The target is KefG, a bacterial glutathione-regulated potassium-efflux system ancillary protein.

Target sequence: MSFVLVVFVHPAVRRSRLNRSLRDAVRDLEGVRVHDLYETYPDFFIDVAAEQAVLREAGALVVQHPIYWYSCPALLKEWFDLVWQQGFAFGPGERALAGKPWVSAVSTGSQPGAYHPEGLHRFTLEEILRPFEATARLCGMTWQDPFVTHDAVGVSAEVVREIGQAYRRRLEALRDALKGP

Starting nanobody, numbered sequentially along the chain: QVQLVESGGGLVQAGGSLRLSCAASERILSLFAMGWFRQAPGKEREFVAAIYWGEGYTDYADSVKGRFTISRDNNKNTISLQMNSLKPEDTAVYYCAALSVRVYSRSKLDYEHWGQGTQVTVSS

All structures and binding outcomes here are computed predictions, not measurements.

## Positions 102 and 104

What happens with tyrosine in place of Arg102 and aspartate in place of Tyr104, both in the binder's CDR3 loop?

Result: Predicted binding is much weaker, with no reliable pose. Originally, Arg102 forms a salt bridge with target Asp151, while Tyr104 rests against target Pro112, Val148 and His150. Either change could be responsible. The starting design remains the template, the best design so far.

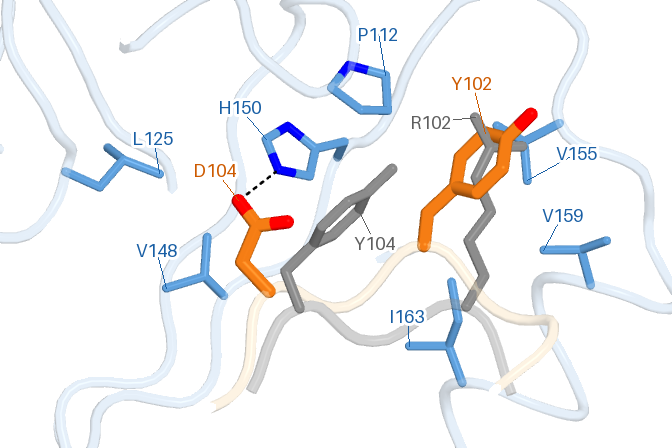
Tyrosine in place of Arg102 and aspartate in place of Tyr104, with old side chains gray, new ones orange and target residues, including Val148 and Val159, blue. Only one of the repeated predictions is pictured each time, with dashes for its possible hydrogen bonds; the text goes by what most predictions agree on, which may be fewer bonds.

## Position 55

How does isoleucine in place of Glu55 fare in CDR2?

Result: Predicted binding is weaker. Glu55 only grazes target Gln111, yet the variant has no dependable pose. This peripheral site may prefer a polar side chain.

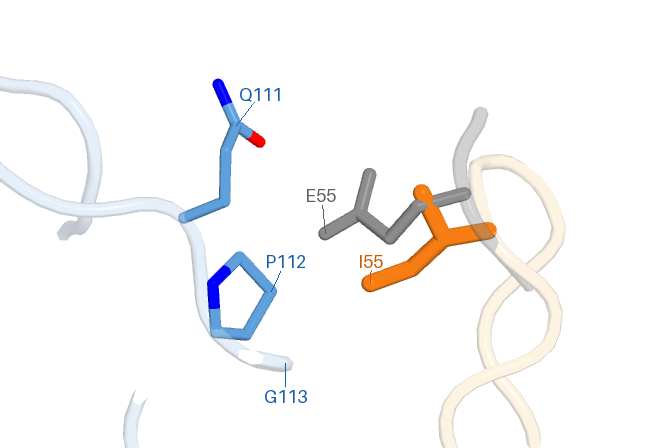
Isoleucine in place of Glu55, near target Gln111, Pro112 and Gly113.

## Positions 57 and 107

What about glycine in place of Tyr57 in CDR2, with arginine in place of Ser107 in CDR3?

Result: Predicted binding is far weaker, and placement is uncertain. Glycine removes the ring that lies against target Pro112. Ser107 brushes target Asp145 and Arg170, where arginine might add crowding or repulsion.

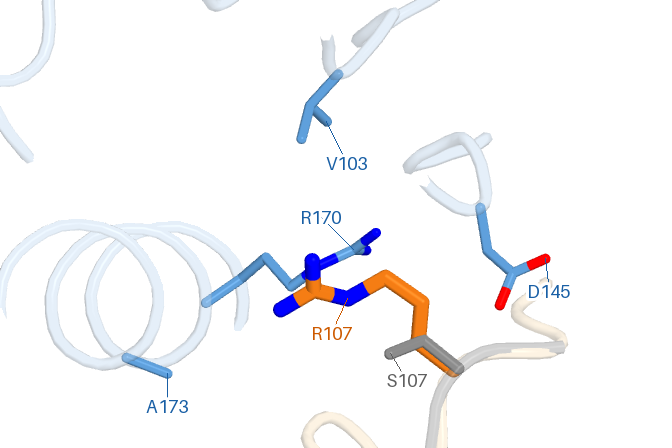
Arginine in place of Ser107, overlaid on the template's pose near target Asp145 and Arg170.

## Position 102

What does histidine in place of Arg102 do?

Result: Predicted binding is stronger, and this variant becomes the template. Histidine keeps contact with target Val159 and Ile163 but gives up Val155 and the Asp151 salt bridge. Some packing elsewhere disappears too, so the contacts do not explain the gain. A compact, mostly neutral ring may suit this hydrophobic patch.

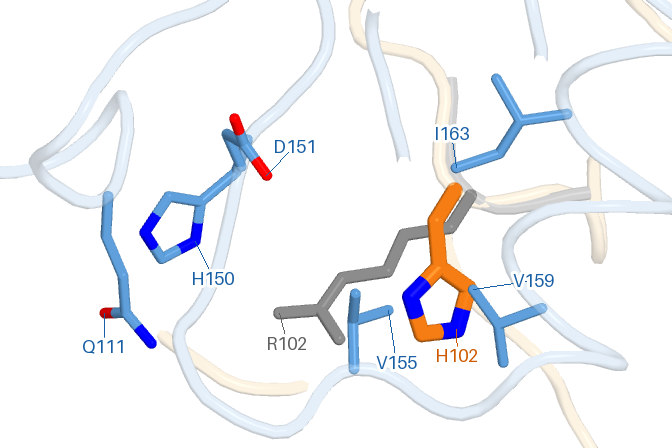
Histidine in place of Arg102, near target Asp151, Val159 and Ile163.

## Position 55

Does a shorter acid, aspartate in place of Glu55, make a difference?

Result: Predicted binding is about the same, so Glu55 stays. Where glutamate skims the surface, aspartate presses against target Gln111 and hydrogen-bonds to the Gly113 backbone, for no clear benefit.

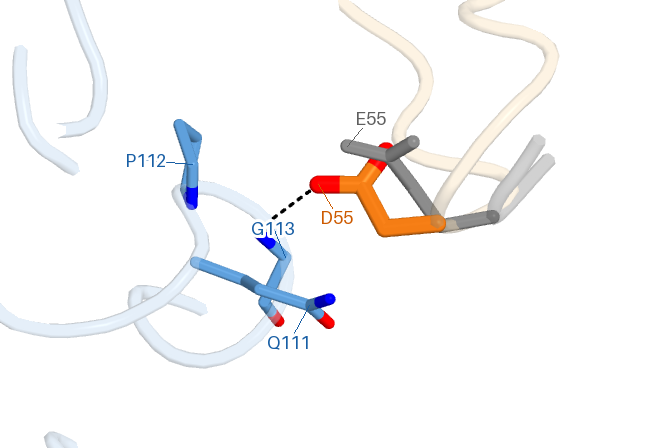
Aspartate in place of Glu55, near target Gln111 and Gly113.

## Positions 57 and 110

How does the binder respond to tryptophan in place of Tyr57 and, in CDR3, asparagine in place of Asp110?

Result: The pair makes predicted binding much weaker, leaving no trustworthy pose. Tryptophan enlarges the ring beside target Gly113, and asparagine removes the charge that pairs with target Arg170. Their effects cannot be separated here.

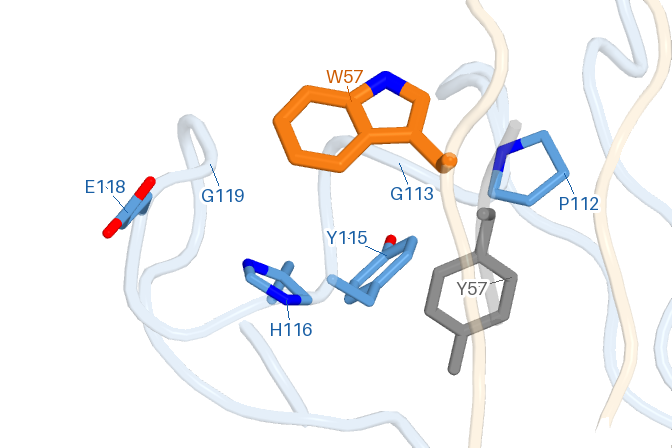
Tryptophan in place of Tyr57, near target Pro112, Gly113 and His116.

## Position 110

What follows from phenylalanine in place of Asp110?

Result: Predicted binding is far weaker, and the pose is unresolved. Asp110 touches target Phe147 and forms a salt bridge with Arg170. A ring could in principle stack on Phe147, but the lost charge or added bulk probably matters more.

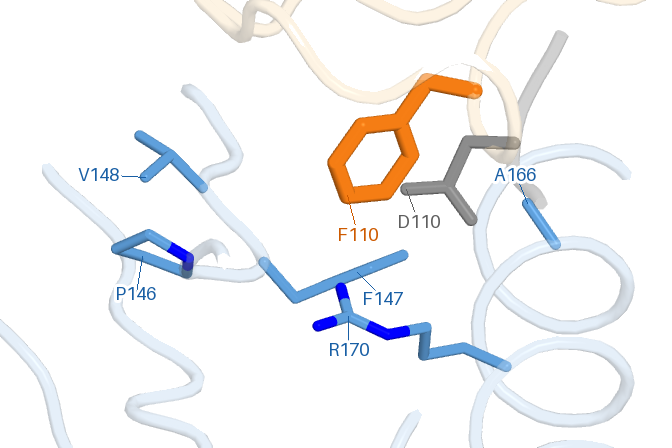
Phenylalanine in place of Asp110, near target Phe147 and Arg170.

## Positions 55 and 104

What if the binder carries serine in place of Glu55 and phenylalanine in place of Tyr104?

Result: Predicted binding is much weaker, without a reliable placement. The ring that meets target Pro112 and Val148 loses its hydroxyl, and the acid near target Gln111 goes. The template's contacts do not explain so large a drop.

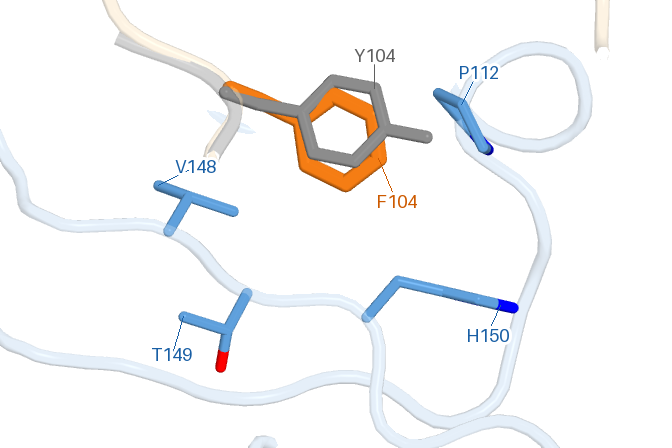
Phenylalanine in place of Tyr104, near target Pro112, Val148 and His150.

## Position 29

In CDR1, what is the effect of glutamate in place of Leu29?

Result: Predicted binding is stronger, and Glu29 joins the template. Neither residue touches the target consistently, although binder Tyr57 regains contact with target Pro112. The effect may be indirect, perhaps through loop shape or overall charge.

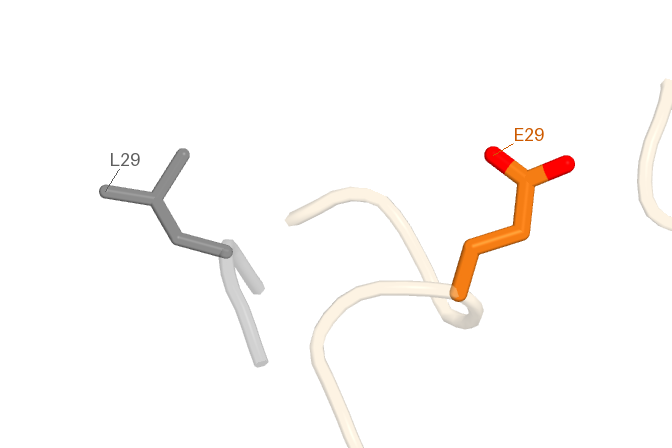
Glutamate in place of Leu29, with the old binder overlaid on the new pose and no target residue close enough to show.

## Position 102

With Glu29 present, how does arginine in place of His102 fare?

Result: Predicted binding is weaker. Arginine retains contact with target Val159 and Ile163 and recovers Val155 and the Asp151 salt bridge, while binder Ser105 loses its hydrogen bond to target Arg170. The added contacts may not repay the cost of confining a long, charged side chain.

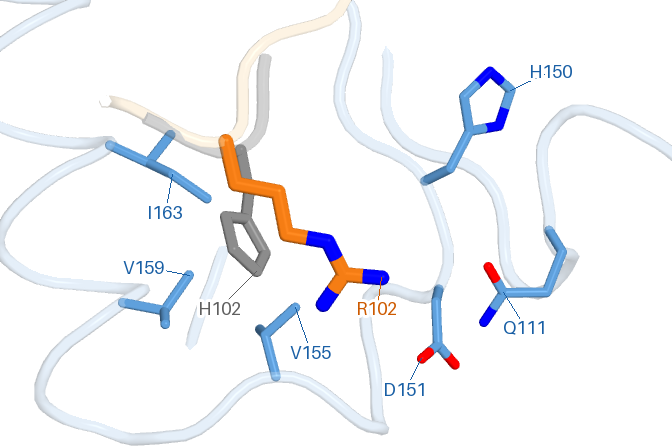
Arginine in place of His102, near target Asp151, Val155 and Val159.

## Position 104

What does glutamate in place of Tyr104 do on its own?

Result: It makes predicted binding far weaker. The backbone hydrogen bond to target Val148 survives and a hydrogen bond to His150 appears, but this residue no longer meets Pro112. A charged group seems a poor substitute for tyrosine on this largely nonpolar surface.

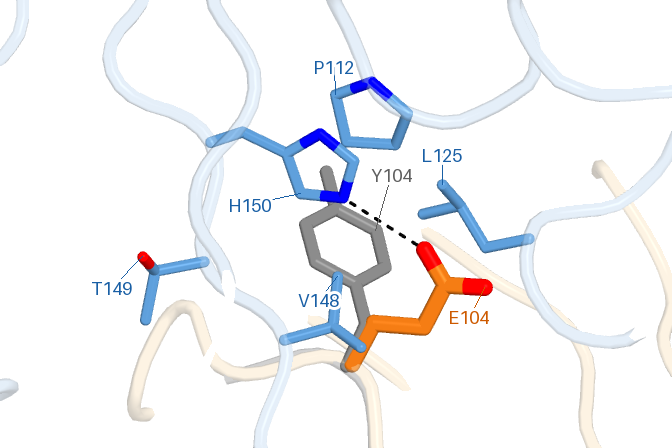
Glutamate in place of Tyr104, near target Pro112, Val148 and His150.

## Positions 55 and 110

How about glycine in place of Glu55 together with tyrosine in place of Asp110?

Result: Predicted binding is much weaker, and no convincing pose emerges. Glu55 only brushes target Gln111 and Gly113, whereas Asp110 pairs with target Arg170. The earlier phenylalanine variant at 110 points to that position, but glycine may contribute.

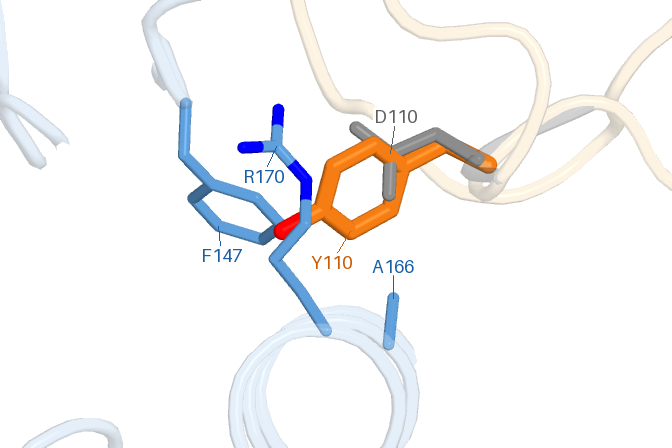
Tyrosine in place of Asp110, overlaid on the template's pose near target Phe147 and Arg170.

## Positions 103 and 107

Within CDR3, what comes of isoleucine in place of Val103 and asparagine in place of Ser107?

Result: Predicted binding is stronger, and both changes enter the template. The longer Ile103 keeps contact with target Phe147 and also reaches Ile163. Asn107 still lies against target Asp145, now hydrogen-bonding to it and touching Arg170. Either or both may outweigh the lost contacts of binder Ser105 with target Arg170 and binder Asp110 with target Phe147.

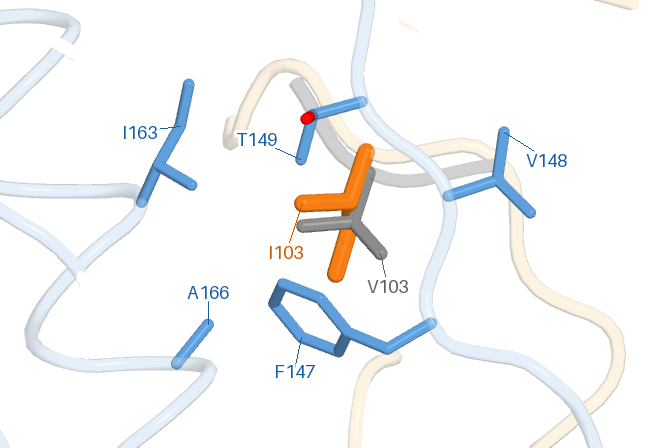
Isoleucine in place of Val103, near target Phe147 and Ile163.

## Position 102

Next to Ile103, what does arginine in place of His102 do?

Result: Predicted binding is weaker. Histidine touches target Val159 and Ile163, whereas arginine now keeps only Val159 and forms no salt bridge, again suggesting a poorer fit.

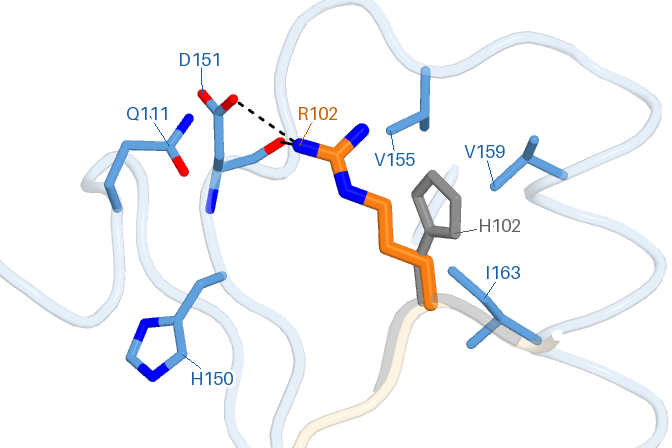
Arginine in place of His102, near target Asp151, Val159 and Ile163.

## Position 110

How does leucine in place of Asp110 compare with the template?

Result: Its predicted binding is far weaker, with an uncertain pose. Leucine branches much as aspartate does but cannot form the salt bridge with target Arg170, which suggests that shape alone is not enough.

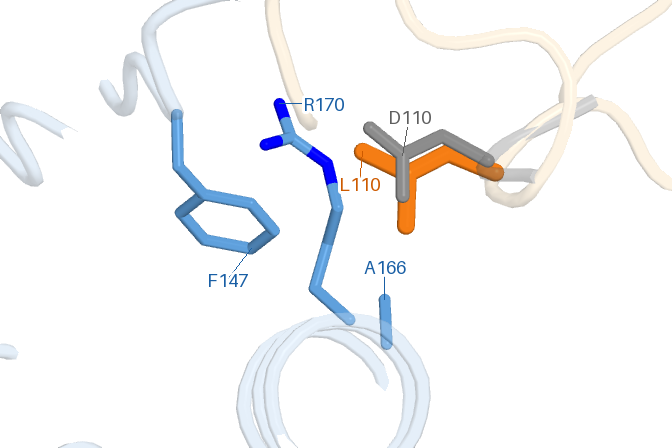
Leucine in place of Asp110, overlaid on the template's pose near target Phe147 and Arg170.

## Position 112

What does a charge reversal in CDR3, arginine in place of Glu112, bring?

Result: Predicted binding is essentially unchanged, and the template keeps Glu112. Glutamate hardly reaches target Arg169 here, while arginine lies against it despite their like charges. Exposure to water may soften the repulsion.

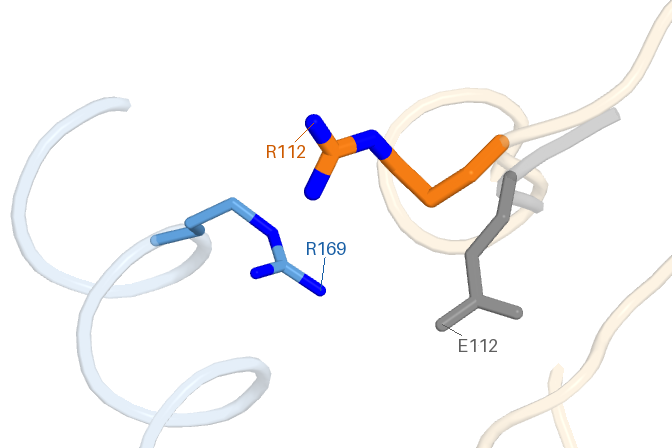
Arginine in place of Glu112, near target Arg169.

## Position 102

What happens with a different ring, phenylalanine in place of His102?

Result: Predicted binding is weaker. Phenylalanine stays against target Val159 but loses Ile163. Histidine's size or polarity may matter more than hydrophobicity alone.

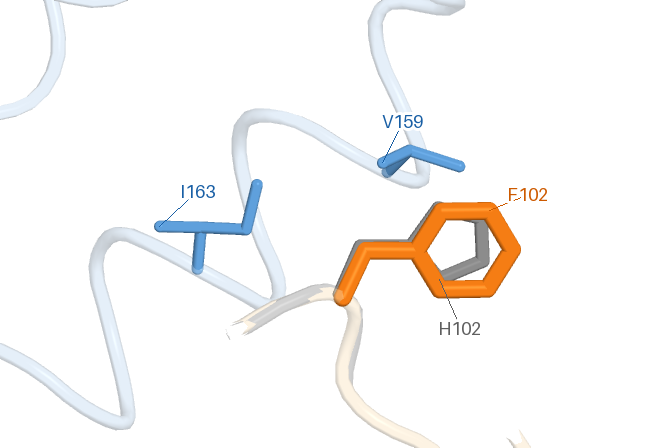
Phenylalanine in place of His102, near target Val159 and Ile163.

## The final design

The best design carries Glu29, His102, Ile103 and Asn107. Its predicted binding is much stronger than that of the starting nanobody, and its interface is modelled with moderate confidence.

Final sequence: QVQLVESGGGLVQAGGSLRLSCAASERIESLFAMGWFRQAPGKEREFVAAIYWGEGYTDYADSVKGRFTISRDNNKNTISLQMNSLKPEDTAVYYCAALSVHIYSRNKLDYEHWGQGTQVTVSS

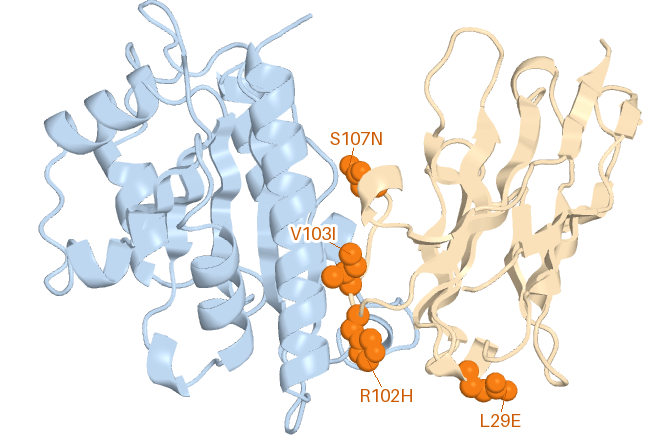
The final complex, with the target pale blue, the binder pale orange and side chains that differ from the start as orange spheres.

## What the target wants

The predictions favor an interface carried by CDR3. Binder Tyr104 covers target Pro112 and Val148 and pairs with the latter's backbone, while binder Asp110 supplies an acid for target Arg170. Compact histidine is preferred at 102, against target Val159 and Ile163. Hydrophobic isoleucine at 103 and hydrogen-bonding asparagine at 107 are favored as a pair. Binder Val101 and Arg106, the latter salt-bridged to target Glu126, also sit at the interface but are untested.

Outside CDR3, the predictions accept either acid at 55 and favor glutamate over leucine at 29. Tyr57 is prudent to keep, though it is only ever changed alongside another residue. The predictions argue against hydrophobic residues at 110, glutamate at 104, isoleucine at 55, and arginine or phenylalanine at 102, even where a change adds a hydrogen bond or salt bridge.